Side-chain replacements in a minibinder against tape measure chaperone

The target is tape measure chaperone, with the sequence: MSISISAIKAKTDKKYEVTLNYPGVAGFEVTLRYTPNHVLTRIMERSEKIIMVNGRAQGRESDVPKFCEAIAEEAMVSWEGLTVKKLADLILVDLEGSGVEDLDAEVPFSLANAADLLKECPAFMEFVTGSMTDIGNFRTI

The starting minibinder has the sequence: ERRLFEELRIYFDEENDRIVVEVRLPGGDVKYFVFPKNARKERYSLSYIIRLVLFRIRVRYGDDR

Folding the sequences together gives this model.
């Protein structure tokens, strides 16, 4: 009898999750699901198409909304503590023109809101994709 | 730590209304990443485009993968 890594993985039914504080924004916590690099690569491939650049060279055209939605769906579970005020520290918005009167109101987690934040805030995209692929975040010490 | 690229160019392809990021990798290979019209600077900042391209290069062509 030989040990098969694929057989062991096929019987693994656990999803590994971690809650991390977003760096530099006190009280903003994000709960992520472990997403190995090969899944991330698959997400990248599914959100691209091959096109011609300069008439002859192959390029990869990105569908950024589709990429962000797939990242949120695969790797993001929830967040807490993202107030309207904190959102304004992460992206460029006109809070006065928005009609939102309570800056302490929380932006609820949803796939749509998560995908939008990933699109609008490069630092958040890097935090999520870097944290979700780092197996060390999901291990017990 | 290895360098991810030797040269990166960004230009607007007006004829096709798209942003093109041209990257010369270590070893001389050139790769093209394209963002459509709705990737205007206000919607997808240049910083975001550059970070996304560098991220994709690291995932796809990085040695530590």
């Amino acid at each position: 009898m030989s040990i098969s890594i694929s057989a062991i993985k096929a019987k693994t039914d656990k999803k590994y999750e971690v809650t991390l504080n977003y760096p530099g924004v006190a009280g903003f916590e994000v709960t992520l699901r472990y997403t190995p690099n090969h899944v991330l690569t698959r997400i990248m491939e599914r959100s691209e198409k091959i096109i011609m650049v300069n008439g002859r060279a192959q390029g990869r055209e990105s569908d950024v909304p589709k990429f962000c939605e797939a990242i949120a769906e695969e790797a993001m579970v929830s967040w807490e503590g993202l107030t309207v005020k904190k959102l304004a520290d992460l992206i460029l918005v006109d809070l006065e023109g928005s009609g939102v009167e309570d800056l302490d109101a929380e932006v609820p987690f949803s796939l749509a809101n998560a995908a939008d934040l990933l699109k609008e805030c490069p630092a958040f995209m890097e935090f999520v994709t870097g944290s979700m692929t780092d197996i060390g975040n999901f291990r017990t010490i | 730590e290895r360098r991810l690229f030797e040269e990166l160019r960004i230009y607007f392809d007006e004829e096709n209304d798209r942003i093109v990021v041209e990257v010369r990798l270590p070893g001389g290979d050139v790769k093209y990443f394209v963002f459509p019209k709705n990737a205007r600077k206000e919607r997808y900042s240049l910083s975001y485009i550059i970070r996304l391209v560098l991220f994709r290069i690291r995932v796809r062509y990085g040695d530590d993968r």

All structures and outcomes described here are computed predictions, and none has been measured.

Design 1. With Tyr32Phe/Phe33Trp/Phe55Tyr/Val59His in the binder, predicted affinity falls. Two replacements lie in the third strand and two in the helix. Neither this design nor the starting one can be placed reliably on the target, so no contacts explain the difference. The starting design remains the current lead.

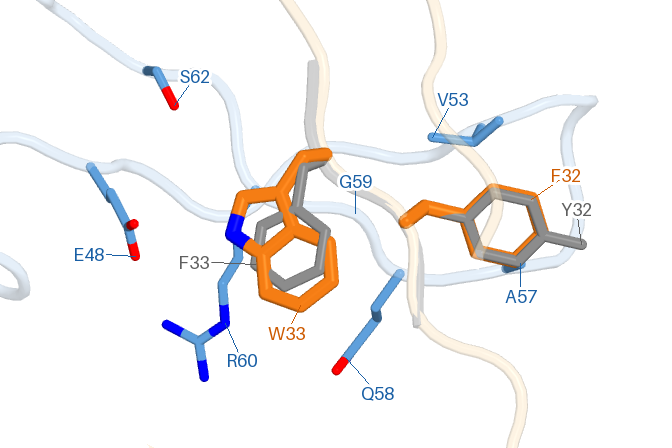
Tyr32Phe and Phe33Trp, with old side chains in gray, new ones in orange, and target residues including Val53, Ala57 and Arg60 in blue. Each close-up shows one of several predicted models, with close polar atoms joined by dashes; some don't hold up in repeat predictions, and the text doesn't count them.

Design 2. Phe55Met, in the helix, makes predicted affinity rise sharply. The binder now adopts a well-defined pose, with Met55 against target Met44, Phe67 and Thr129. A flexible, nonpolar side chain plausibly suits this largely hydrophobic patch, although the contacts do not show why phenylalanine fares so much worse here. This design becomes the current lead.

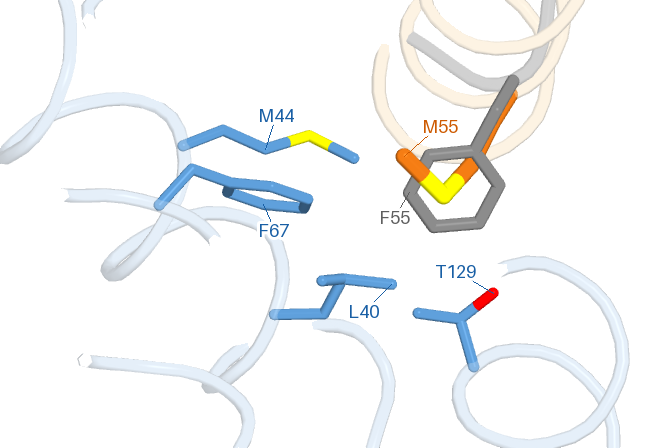
Phe55Met beside target Leu40, Met44, Phe67 and Thr129.

Design 3. Tyr32Val/Tyr48Glu is expected to be a far weaker binder. In the current lead, Tyr32 rests on target Val53 and Ala57, while Tyr48 in the helix touches target Lys119 and Pro122 and hydrogen-bonds to the backbone of target Leu118. Without the two rings no reliable pose remains, and either loss could be responsible.

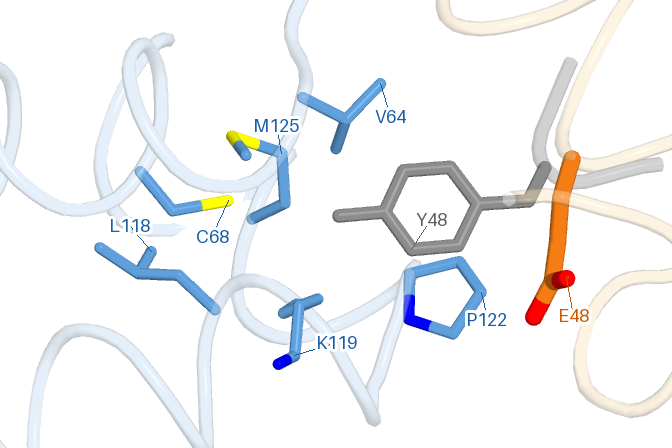
Tyr48Glu, overlaid on the earlier pose, near target Leu118, Lys119 and Pro122.

Design 4. The modelled interface deteriorates with Tyr32Phe/Leu52Ile. Phe32 keeps the contacts with target Val53 and Ala57 and the backbone hydrogen bond to target Arg60. In the helix, Ile52 meets target Val64 and Met125 as leucine does. These unchanged contacts leave open whether the missing hydroxyl or the altered branching matters.

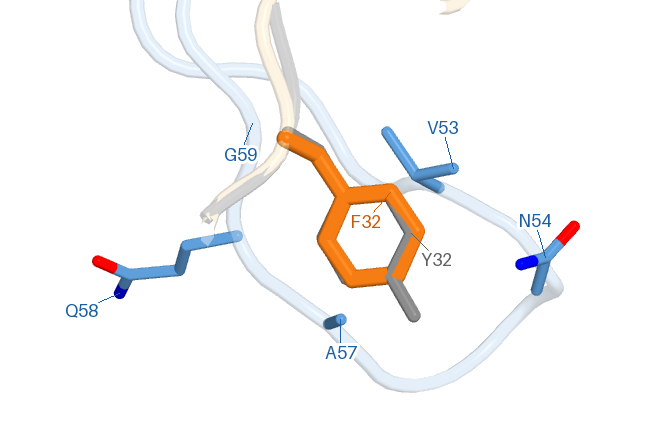
Tyr32Phe beside target Val53, Asn54 and Ala57.

Design 5. Ser47Glu leaves predicted affinity essentially unchanged. Serine at this helix position has no stable partner, whereas the longer glutamate reaches target Pro122. Binder Tyr48 also gains packing against target Leu118, but Met55 loses target Met44. The replacement is not carried forward.

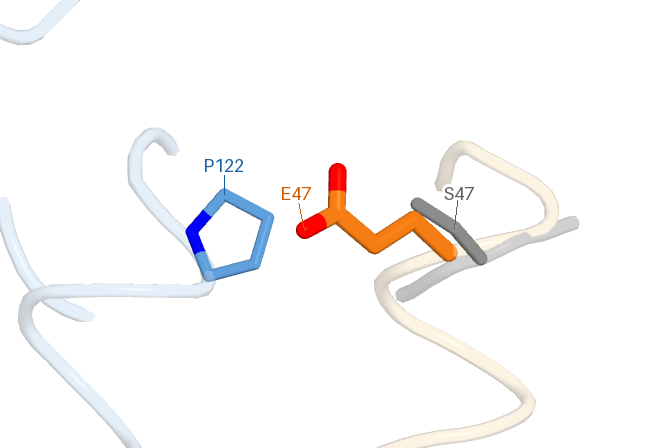
Ser47Glu next to target Pro122.

Design 6. With Tyr32Glu alone, the design is predicted to bind far more weakly, and its position on the target becomes uncertain. Tyrosine covers target Val53 and Ala57 while its backbone pairs with target Arg60. A charged carboxylate is probably a poor substitute for the ring on that nonpolar surface.

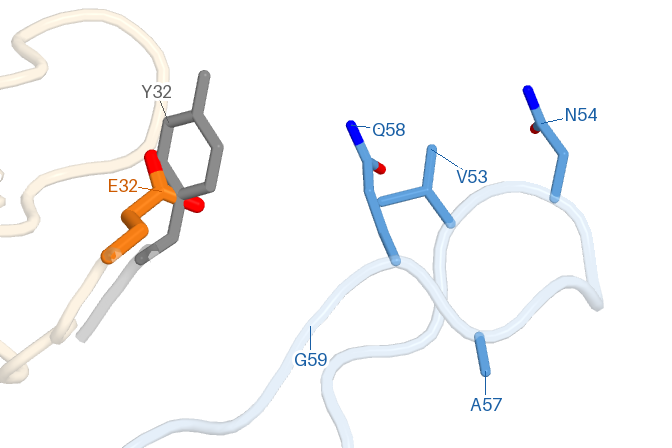
Tyr32Glu with target Val53, Ala57 and their neighbours.

Design 7. Predicted affinity rises with Ala39Glu/Arg56Phe. Loop position 39 has no stable contact before or after. In the helix, Arg56 touches target Met44, forms a salt bridge with target Glu48 and hydrogen-bonds to target Ser62; Phe56 instead lies against target Met44 and Phe67. Hydrophobic packing may outweigh the lost polar bonds, but neither replacement is tested alone. Both enter the current lead.

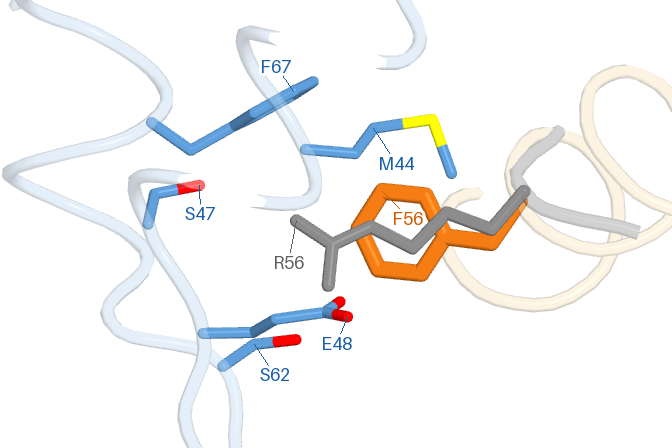
Arg56Phe among target Met44, Glu48, Ser62 and Phe67.

Design 8. Met55Phe restores the starting residue, and the modelled interface deteriorates greatly. The ring retains methionine's contacts with target Phe67 and Thr129 and adds target Leu40. However, binder Tyr44, Arg51 and Val59 lose their packing against target Lys119, Glu126 and Thr41, respectively. In this particular sequence, the rigid ring may disturb how the rest of the binder sits. Met55 stays.

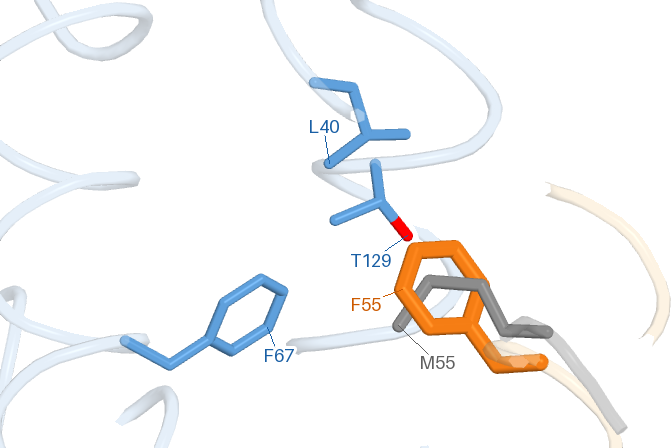
Met55Phe against target Leu40, Phe67 and Thr129.

Design 9. Tyr11Arg/Tyr48Phe/Met55Gln/Arg60Leu is expected to be a much weaker binder, with no dependable pose. The replacements remove the Tyr48 hydroxyl, the likely donor to the backbone of target Leu118, put a polar amide at the position facing target Phe67, and remove the charge that pairs with target Glu48. Tyr11, in the first strand, only grazes target Val53 and Asn54. The individual effects cannot be separated.

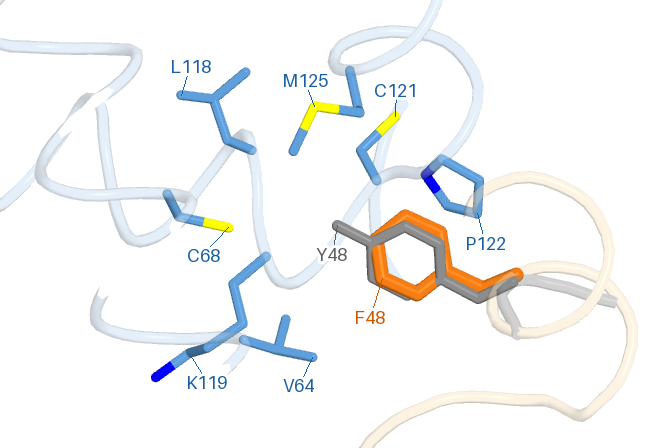
Tyr48Phe, overlaid on the earlier pose, near target Leu118, Pro122 and Met125.

Design 10. With Arg18Gln/Pro36Arg/Glu42Asp/Val59Ile, predicted affinity falls. Position 18, in the second strand, loses its hydrogen bond to the backbone of target Met52, and the shorter Asp42 loses a loop salt bridge to target Lys119. Arg36 pairs with target Glu61 but approaches the like charge of target Lys49, while Ile59 keeps valine's contacts. The polar losses may outweigh the new salt bridge.

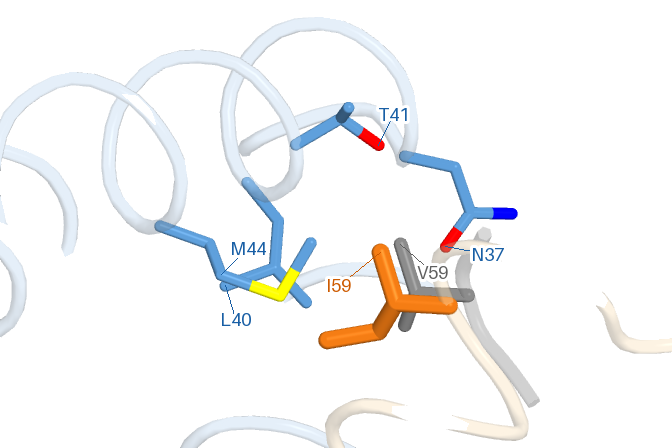
Val59Ile beside target Asn37, Leu40, Thr41 and Met44.

Design 11. Tyr32Gln/Glu42Tyr/Leu52Tyr/Val59Arg is predicted to bind much more weakly. Gln32 loses both the packing and the backbone pairing of tyrosine, and Tyr42 cannot form a salt bridge with target Lys119. Arg59 trades packing against target Thr41 and Met44 for hydrogen bonds to target Asn37 and Thr133. Tyr52 reaches target Phe67 as binder Phe56 loses it. The loosened strand is one plausible cause among several.

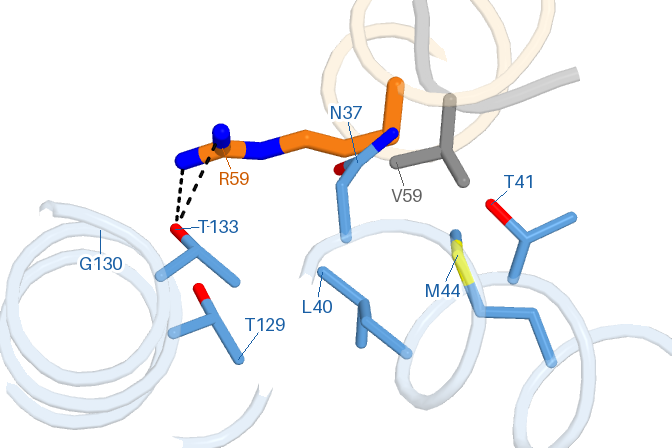
Val59Arg near target Asn37, Leu40 and Thr133.

Design 12. Gly62Pro makes no appreciable difference to predicted affinity. Neither residue holds a target contact from this loop beyond the helix. Elsewhere, binder Arg18 gains target Ile51, while Met55 and Val59 lose target Thr129 and Thr41, respectively. Design 7 remains the current lead.

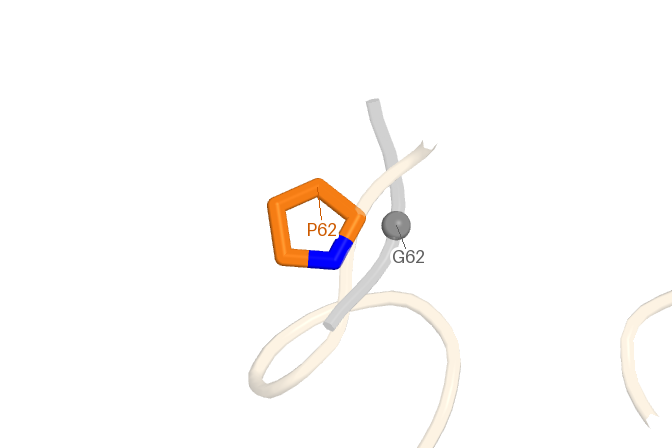
Gly62Pro, with no target residue near enough to be drawn.

Design 13. The modelled interface improves with Glu1Gly/Ile19Ser/Phe33Tyr/Ser47Glu. Tyr33 settles against target Arg60, which phenylalanine only brushes, and Glu47 reaches target Pro122. Positions 1 and 19 remain without stable contacts. In the binder's loop, Glu39 takes over the salt bridge to target Lys119 from Glu42, and Arg40 pairs with target Glu120. Ser47Glu alone is neutral in design 5, so the gain probably involves the other replacements or their combination. All four join the current lead.

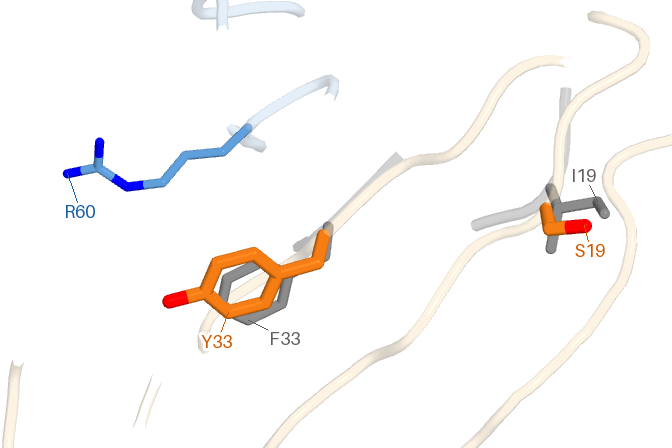
Phe33Tyr and Ile19Ser, shown with target Arg60.

Design 14. Met55Phe, applied to the current lead, leaves predicted affinity about level. Both side chains contact target Leu40, Phe67 and Thr129. Binder Tyr48 shifts from target Cys121 to Met125, and Val59 loses target Thr41. The contrast with designs 2 and 8 suggests that tolerance of the ring depends on the surrounding sequence. Methionine is retained.

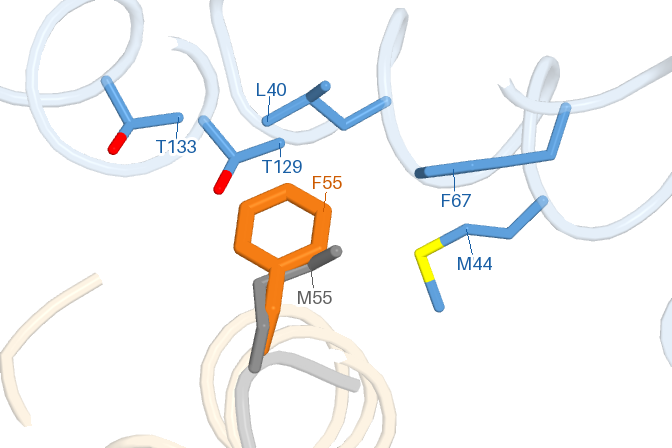
Met55Phe among target Leu40, Met44, Phe67, Thr129 and Thr133.

Design 15. Tyr33Phe/Glu47Gly/Arg51Leu/Met55Phe is expected to bind about as tightly as the current lead. Positions 33 and 55 keep their partners, while Gly47 gives up target Pro122. In the helix, Leu51 lacks arginine's salt bridge to target Glu126 but still touches that residue and reaches target Met125. Nonpolar packing may offset the lost charge pair. None of the replacements is kept.

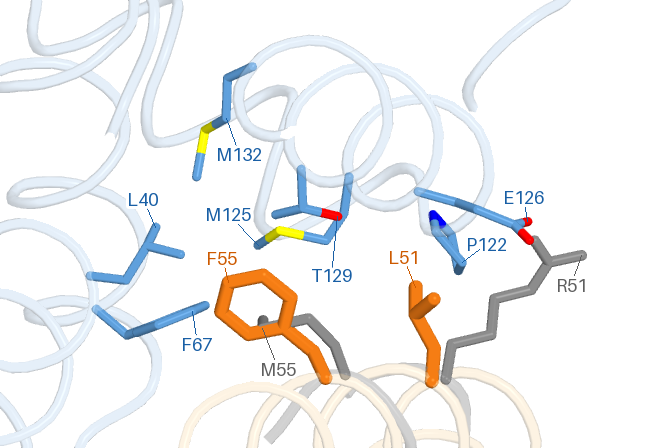
Met55Phe and Arg51Leu near target Phe67, Pro122, Met125 and Glu126.

Design 16. Predicted affinity falls steeply with Phe35Met/Leu52Glu, and the binder can no longer be placed with confidence. In the current lead, Phe35 of the third strand lies against target Ser62 and Val64, and Leu52 against target Phe67 and Met125. Burying a charge at position 52 is probably costly, though losing the ring may contribute.

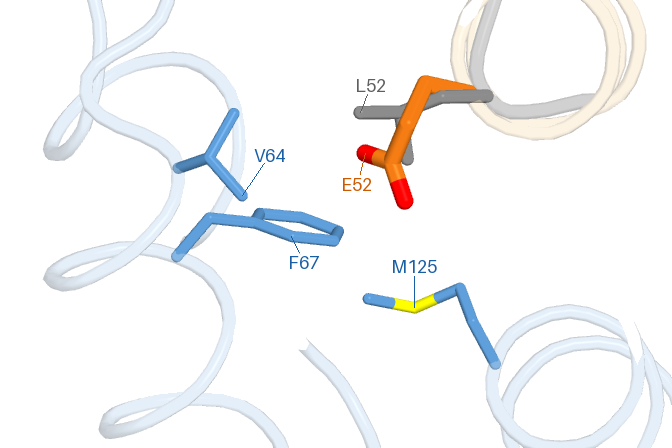
Leu52Glu, overlaid on the earlier pose, beside target Val64, Phe67 and Met125.

Design 17. With Tyr32Phe/Glu47Leu/Val59Lys/Arg60Lys, the modelled interface deteriorates severely. Positions 32 and 47 keep their contacts. Lys59 hydrogen-bonds to target Asn37 but loses target Thr41 and brings a charge near target Leu40 and Met44. Binder Lys60 loses the salt bridge to target Glu48 while staying close to the positive target Arg60. The lysines are plausible causes, but Tyr32Phe cannot be excluded.

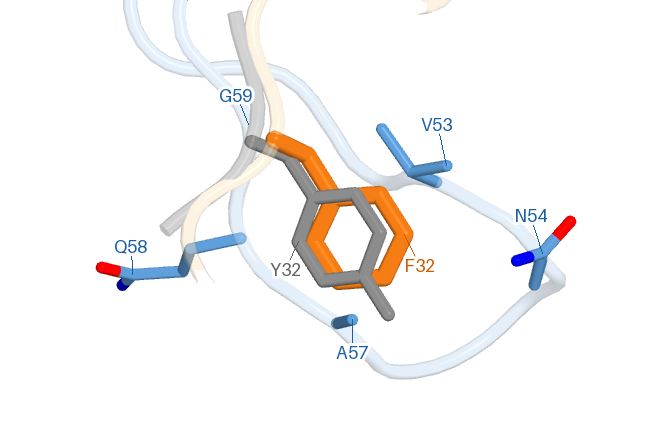
Tyr32Phe near target Val53, Ala57 and Gly59.

Design 18. Tyr32Asp/Val34Ser/Glu39Tyr/Arg51Val is predicted to bind far more weakly and has no well-defined pose. Small polar residues replace Tyr32 and Val34, which cover target Val53, Ala57, Ile51 and Glu61 where binder and target strands pair. The charges that meet target Lys119 and Glu126 also disappear. Design 6 suggests that an acid at position 32 could account for much of the loss.

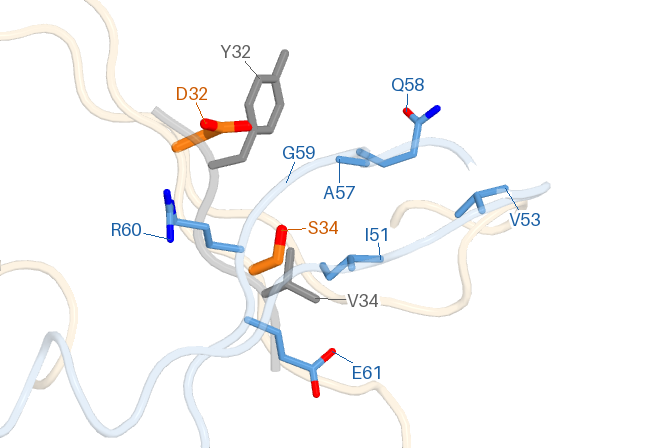
Val34Ser and Tyr32Asp beside target Ile51, Val53, Ala57 and Glu61.

The best design overall is design 13, which is expected to be a far stronger binder than the starting sequence. It carries Glu1Gly/Ile19Ser/Phe33Tyr/Ala39Glu/Ser47Glu/Phe55Met/Arg56Phe.

Its sequence is: GRRLFEELRIYFDEENDRSVVEVRLPGGDVKYYVFPKNERKERYSLEYIIRLVLMFIRVRYGDDR

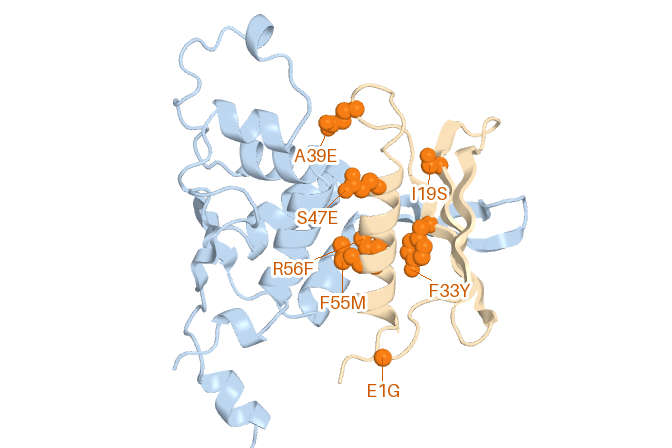
The final complex, with the target in pale blue, the binder in pale orange and side chains that differ from the start as orange spheres.

The predictions favor a binder that combines a hydrophobic helix face with a paired strand. On the helix, Leu52, Met55, Phe56 and Val59 cover the surface formed by target Leu40, Met44, Phe67 and Met125. Methionine is the most dependable residue tried at position 55, since phenylalanine matches it in one sequence context and is far worse in others. Binder Tyr48 extends the helix contact with a ring against target Pro122 and a hydrogen bond to the backbone of target Leu118.

On the strand, binder Tyr32 and Val34 pair with the backbone of target Arg60 and Ser62. The favored side chains are tyrosine at 32, aromatic rings at 33 and 35, and nonpolar valine at 34. Around the edge, binder Glu39, Arg40, Arg51 and Arg60 complement target Lys119, Glu120, Glu126 and Glu48, respectively, although the salt bridge from position 51 appears dispensable. Binder positions 47 and 62 tolerate change.

The clearest thing to avoid is an acidic residue at binder position 32. The predictions also disfavor designs that put charged or small polar residues at positions 34, 48, 52 or 59, or glutamine at 55, although that evidence comes only from combined replacements.